# Nanobody design against a DUF982 domain-containing protein

The starting design was a 122-residue nanobody (VHH) modelled against a DUF982 domain-containing protein from the Rhizobium/Agrobacterium group.

Target sequence: MIIVLMIAEANHAIAPLKIEWGSFETLSTVEGLARCLIDQWPADCTTDAYVTALMVCAAVLTGGDEDTAEDARAAFVDAAHEVGLSVSPDDDFI

Starting design: QVQLVESGGGLVQAGGSLRLSCAASGRTSSIFGMGWFRQAPGKERDIVAAIIKPRGTTYYADSVKGRFTISRDNAKNTVYLQMNSLKPEDTAVYYCNALLDLGGLDGPFMSWGQGTQVTVSS

A model of the two together, with the target as the first chain:
């Protein structure tokens, strides 16, 4: 078990995203993006873009330096838009 | 709470093939997906392939597409990585990974195996 991955780091923060399905929550970390992909994503919407988003999130959380939190956010947005799930920036969430 | 055991690594000549296996045990009902990462000396751990529980959707890194195939045997809670047309640049420690469905609970998203060495000689 890698305890370090359970301690939130500032470099896992993202510009906030409001989701318009499931919990209708605001996501502010890569951990939050990953949980949404796993727990709240419609099962019939797991496309190549979805898998890419999930894998980018995993790479960031594993501590590699090739992918950034912003990369995970962008991949998440692309995956959501591909299947018609509505997301928007949440500028009021600071 | 999920244990992963890799097997099947070894030494192989360029152009050859290997099949890696990863058997999961423990709270396997929490597994959302399984996959393989690899790490060469001095490099970061990179995604190789993954297979996701819903519909069995697969992912492959560009460097392995057409050469590697991931598959799963749900009855055995085991995933396989068939590696064909191996190249010296495929030399790395290969790690099995499981993505965990937490059902909204806090906790680790991933479980890792101990790794298995693959060495491809020219």
């Amino acid at each position: 078990m890698i305890i370090v991955l359970m301690i939130a780091e500032a470099n896992h923060a993202i510009a906030p995203l409001k989701i318009e399905w499931g919990s209708f929550e605001t996501l502010s970390t890569v951990e939050g993006l990953a949980r949404c992909l796993i727990d709240q994503w419609p099962a019939d919407c797991t496309t190549d873009a979805y898998v890419t988003a999930l894998m980018v999130c995993a790479a960031v959380l594993t501590g590699g330096d090739e992918d950034t939190a912003e990369d995970a956010r962008a991949a998440f947005v692309d995956a959501a838009h591909e299947v018609g799930l509505s997301v928007s920036p949440d500028d009021d969430f600071i | 709470q999920v244990q992963l055991v890799e097997s099947g690594g070894g030494l192989v000549q360029a152009g050859g093939s290997l099949r890696l296996s990863c058997a999961a045990s423990g709270r396997t009902s929490s597994i959302f997906g399984m996959g393989w990462f690899r790490q060469a000396p001095g490099k970061e751990r990179d995604i190789v392939a993954a297979i996701i529980k819903p519909r069995g959707t697969t992912y492959y890194a560009d460097s392995v597409k057409g050469r590697f195939t991931i598959s799963r045997d749900n009855a055995k809670n085991t995933v396989y990585l068939q590696m064909n047309s191996l190249k010296p640049e495929d030399t790395a420690v290969y790690y099995c990974n499981a993505l965990l469905d937490l059902g909204g609970l806090d906790g680790p998203f991933m479980s890792w195996g101990q790794g298995t060495q693959v060495t491809v000689s020219s």

Numbering runs sequentially along each chain rather than following an antibody scheme. All structures and binding effects here were computed, not measured.

The nanobody lay across a largely helical surface. Its F32 (CDR1), CDR2, L99 and M110 (CDR3) and framework covered a mostly nonpolar target patch including Y50, V51, L54, M55, A58 and L61. CDR3 also reached target R35, I38 and D39, with binder D106 forming a salt bridge to R35.

## CDR3 near target R35 and D39

Round 1 tested L105R at a CDR3 leucine that grazed target R35. Predicted affinity was essentially unchanged. The arginine only brushed target E31, and although the nanobody settled differently, contacts were traded without net benefit. The starting design remained the working design.

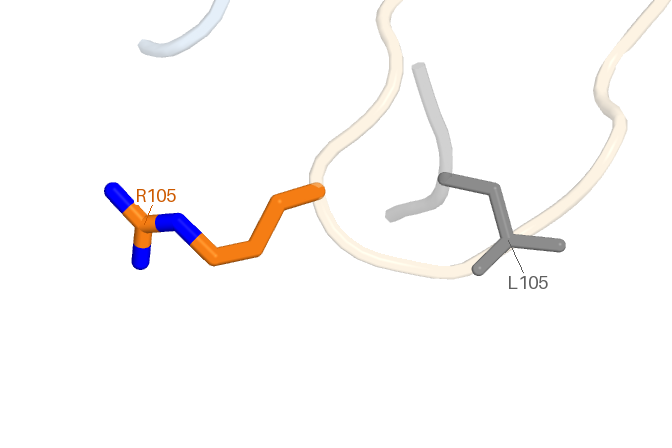
L105R with the old binder overlaid on the new pose, old side chain gray and new orange; target residues, blue in close-ups, are too distant to appear. Throughout, dashed lines are the polar contacts of just the one model drawn; only those that persist from model to model count as bonds in the text.

In round 2, P108S replaced a CDR3 proline with no lasting hold on the target. The modelled interaction stayed about as strong, and the mutation was left out. Serine made no lasting contact either, which probably explains the indifference.

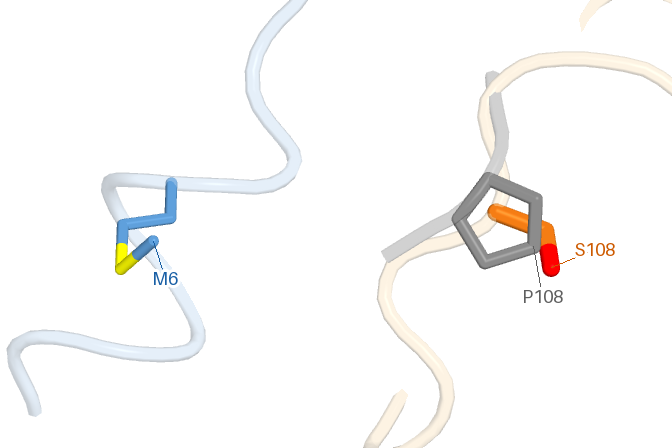
P108S, with target M6.

Round 3 introduced D101S in CDR3, where the aspartate rested against target I38 and close to the likewise negative D39. This gave a large predicted gain and became the working design. Serine hydrogen-bonded to D39, and binder R55 gained a hydrogen bond to the target's T46 backbone. Relief of repulsion between the two carboxylates was the likely cause.

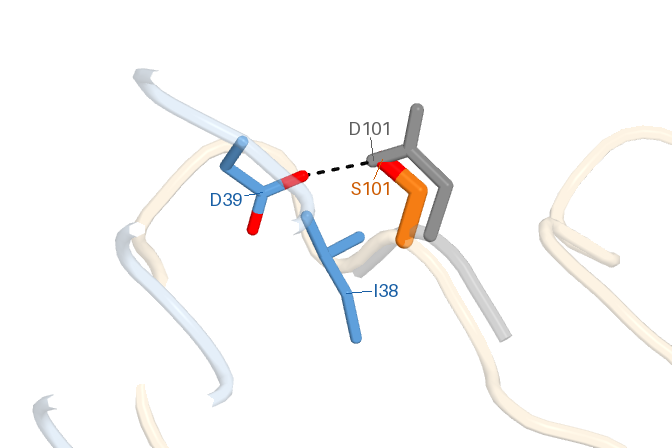
D101S, with target I38 and D39.

## CDR2 beside target V51

The round 4 mutation, T57A, shortened a CDR2 threonine lying against target V51. Predicted affinity increased, and the working design took on the alanine. It scarcely reached V51, while binder M110 gained contact with target T62 and binder E44 with target D65. A smaller residue may have let the nanobody seat better, though the contacts offered no clear explanation.

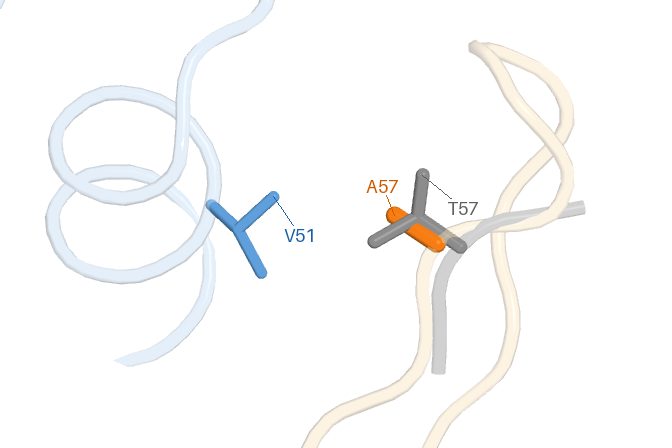
T57A, with target V51.

## CDR3 along the helix bearing target R35

Round 5 combined L102N and P108V in CDR3. The leucine had skimmed target D39, and the proline had no persistent partner. The pair was predicted to destabilize the complex and was discarded. N102 made no lasting contact, while V108 pressed against target A34, R35 and I38. Backbone hydrogen bonds from binder G103 and G104 to target D39 disappeared, along with the D106 salt bridge. The loop may have been displaced, but neither mutation could be blamed individually.

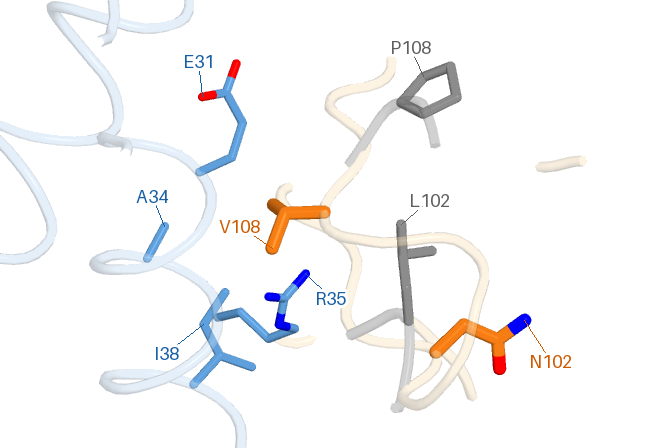
P108V and L102N, with the old binder overlaid on the new pose and target E31, A34, R35 and I38.

Round 6 paired G33S in CDR1 with F109L in CDR3. The glycine had no regular contact, whereas the phenylalanine spread across target E31, A34, R35, I38 and L61. The modelled interaction got stronger, and both entered the working design. S33 lightly touched target M55, and L109 leaned on R35. Binder L99 gained target A58 and binder R45 gained target T62, although the D106 salt bridge and G104 hydrogen bond were lost. Closer seating on the nonpolar patch was a possible reason, but the credit could not be divided between the mutations.

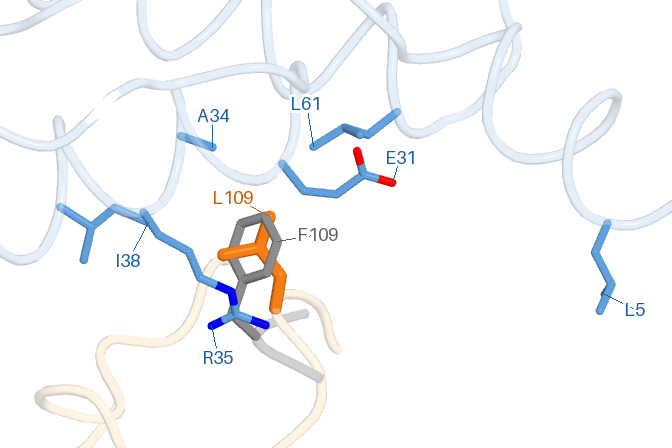
F109L, with target L5, E31, A34, R35, I38 and L61.

In round 7, G103R added a positive side chain at a CDR3 glycine only marginally touching target D39. It performed about equally in silico and was not kept. R103 hydrogen-bonded to D39 through its backbone but formed no salt bridge, so the charge apparently went unused.

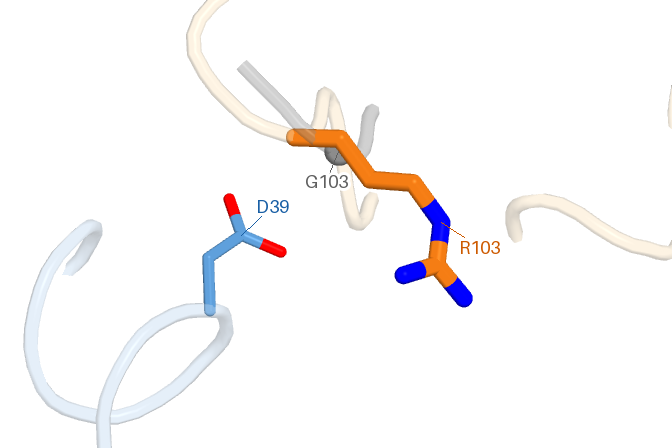
G103R, with target D39.

## The central patch and surrounding loops

Round 8 tested L99K at the CDR3 leucine nestled against target L54 and A58. The predicted loss was large, and leucine stayed. The variant could not be placed reliably on the target, leaving its contacts unknown. Burying a charge against nonpolar side chains was probably too costly.

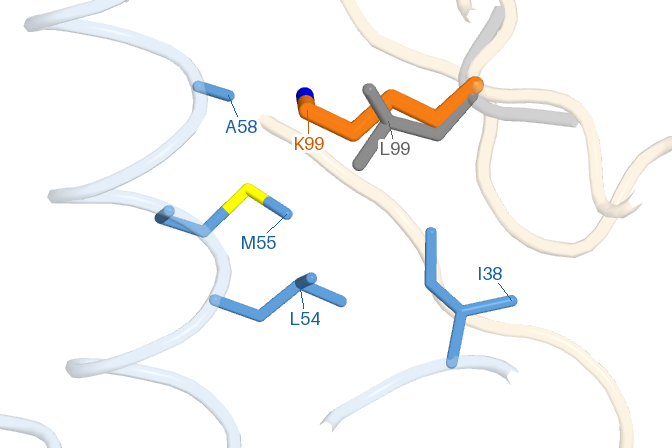
L99K overlaid on the earlier design's pose, with target I38, L54, M55 and A58.

L102G, in round 9, removed a CDR3 side chain that glanced off target R35 and D39. Predicted affinity held level, so the working design stood. The G102 backbone hydrogen-bonded to D39 and the binder's G104 backbone to R35, while binder S101 lost its bond to D39. The loop seemed to exchange one polar arrangement for a comparable one.

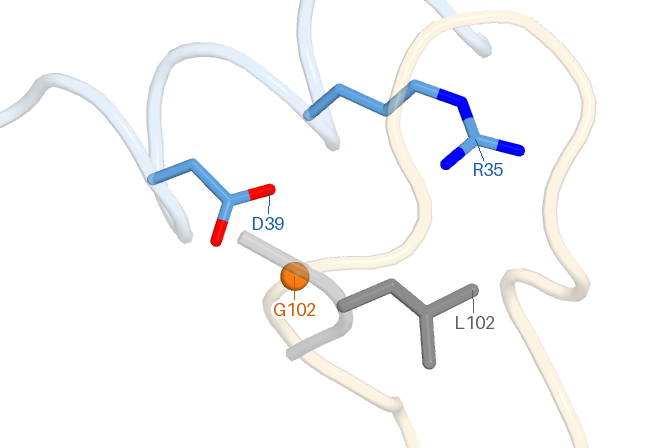
L102G, with target R35 and D39.

Round 10 made T58E in CDR2, where threonine had only fleeting contact with target V51. There was no appreciable predicted gain or loss, and it was set aside. Glutamate found no stable partner, suggesting that this position lay outside the main interface.

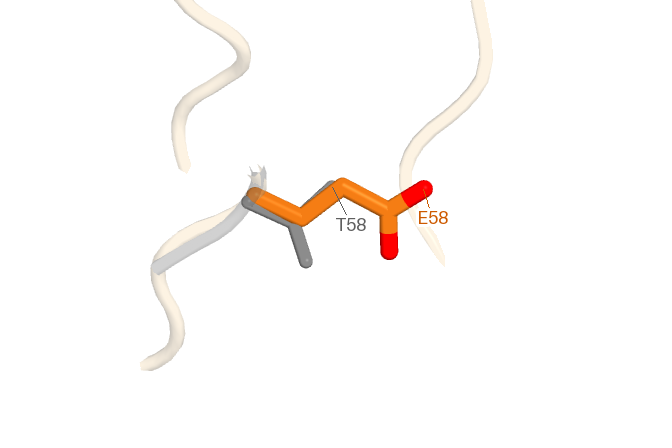
T58E, with no target residue near enough to draw.

Round 11 put G104P at another CDR3 glycine grazing target D39. The modelled interaction was much the same, and glycine was retained. Proline did not engage the target, and its backbone restriction appeared tolerable but unhelpful.

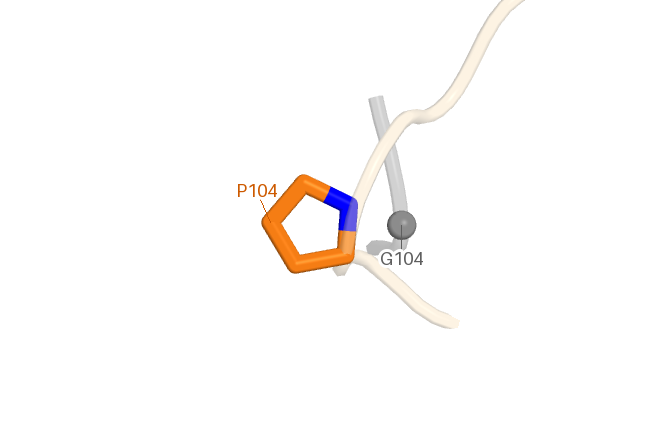
G104P, with no target residue close by.

In round 12, L109S changed the CDR3 leucine resting on target R35. The variant underperformed by a wide margin in silico and was dropped. Serine lost touch with the target, the binder's G107 backbone lost its hydrogen bond to R35, and binder L99 exchanged target A58 for I38. Since phenylalanine and leucine had both made contact here, a sizeable nonpolar side chain probably anchored the loop.

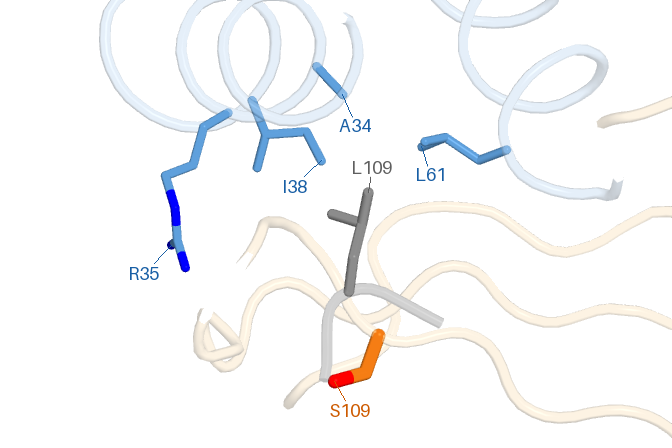
L109S, with target A34, R35, I38 and L61.

Round 13 tried L99D, again at the CDR3 leucine against target L54 and A58. Predicted affinity decreased sharply, and the mutation was rejected. As with lysine, no trustworthy binding arrangement emerged. Similar results from opposite charges suggested that the site needed nonpolar character.

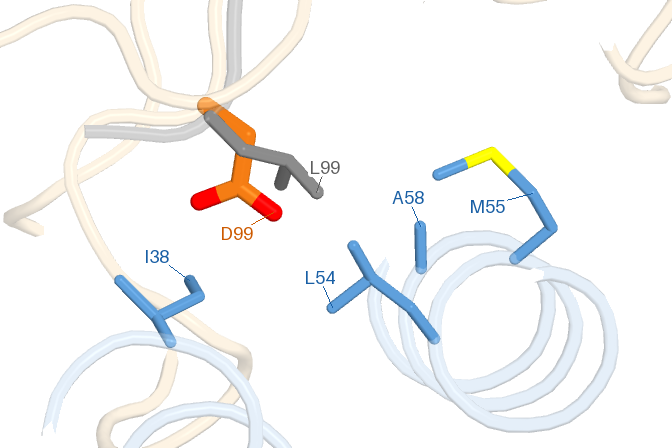
L99D overlaid on the earlier design's pose, with target I38, L54, M55 and A58.

## CDR2, CDR1 and the surface around target I38

Round 14 enlarged a CDR2 aromatic with Y59W; the tyrosine had covered target V51, T52 and M55. The change was neutral in silico and was not adopted. Tryptophan kept V51 and M55 but lost T52, so the larger ring seemed to add nothing useful.

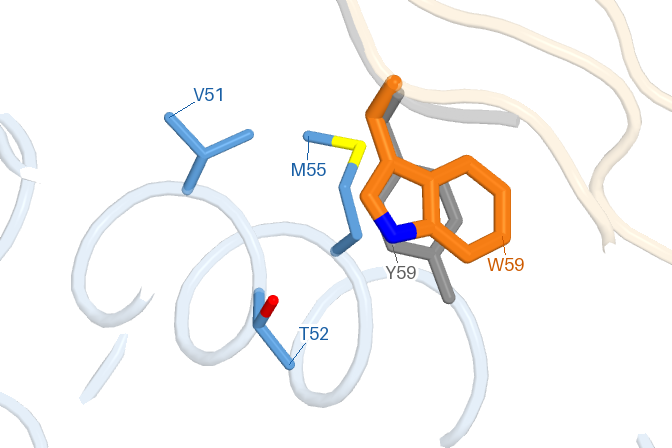
Y59W, with target V51, T52 and M55.

P54N, in round 15, replaced the CDR2 proline abutting target T46. Predicted affinity hardly moved, and proline remained. Asparagine made no sustained contact, implying that the T46 contact contributed little.

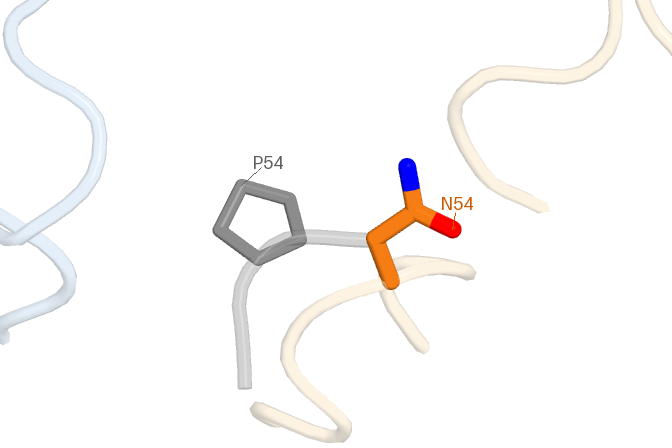
P54N with the old binder overlaid on the new pose and no target residue in range.

Round 16 applied F32A to the CDR1 ring bridging target I38 and L54. The modelled interaction got weaker, so phenylalanine was kept. Alanine still met I38 but no longer reached L54. Binder I52 picked up L54, though apparently without making up for the lost nonpolar surface.

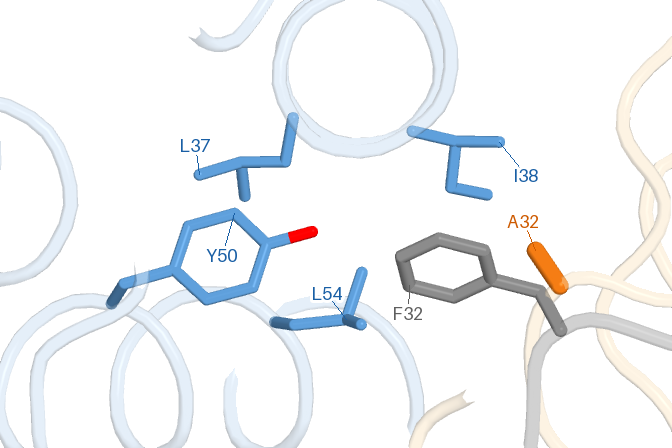
F32A, with target L37, I38, Y50 and L54.

Round 17 tested S101G, removing the CDR3 hydroxyl that hydrogen-bonded to target D39. Predicted affinity was similar, and serine stayed. Glycine only brushed target I38 and D39. The earlier benefit of D101S therefore probably came more from removing the negative charge than from adding a hydrogen bond.

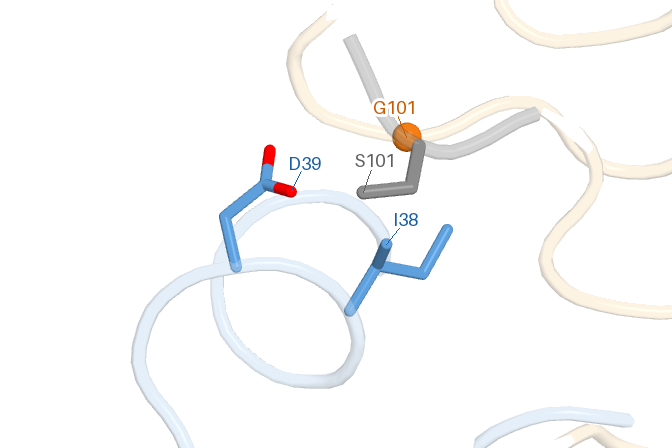
S101G, with target I38 and D39.

## What this target favors

The best design came from round 6 and carried G33S, T57A, D101S and F109L. It far outperformed the starting design in silico, and its interface was predicted with confidence.

Final design: QVQLVESGGGLVQAGGSLRLSCAASGRTSSIFSMGWFRQAPGKERDIVAAIIKPRGATYYADSVKGRFTISRDNAKNTVYLQMNSLKPEDTAVYYCNALLSLGGLDGPLMSWGQGTQVTVSS

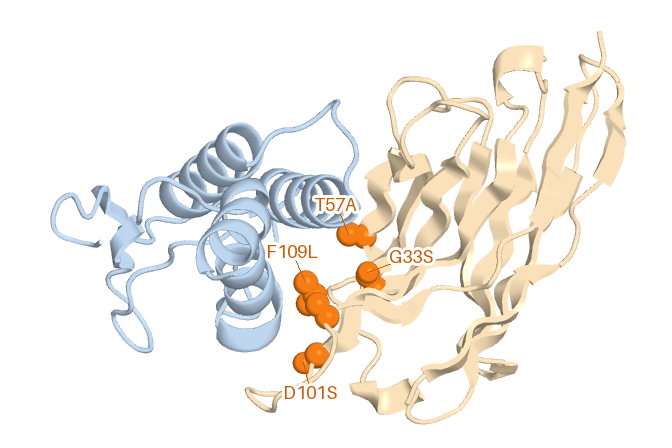
The whole final complex, target pale blue and binder pale orange, with side chains that differ from the start as orange spheres.

The predictions favored nonpolar anchors: binder L99 against target L54 and A58, a large ring at binder 32 across target I38 and L54, and leucine-like bulk at binder 109 against target R35. They also favored a small, uncharged residue at binder 101 beside target D39, and alanine over threonine at binder 57. Either aromatic tested at binder 59 served to cover target V51 and M55.

Binder F37, I47, I52, M110 and W112 supplied further contacts but were never varied. Neither were binder E44 and D46, which remained near the like-charged target D65 and E66. Single mutations at binder 54, 58, 102 to 105 and 108 made little predicted difference.

The models argued against either charge at binder 99, aspartate at 101, alanine at 32, serine at 109, and the combination of N102 with V108.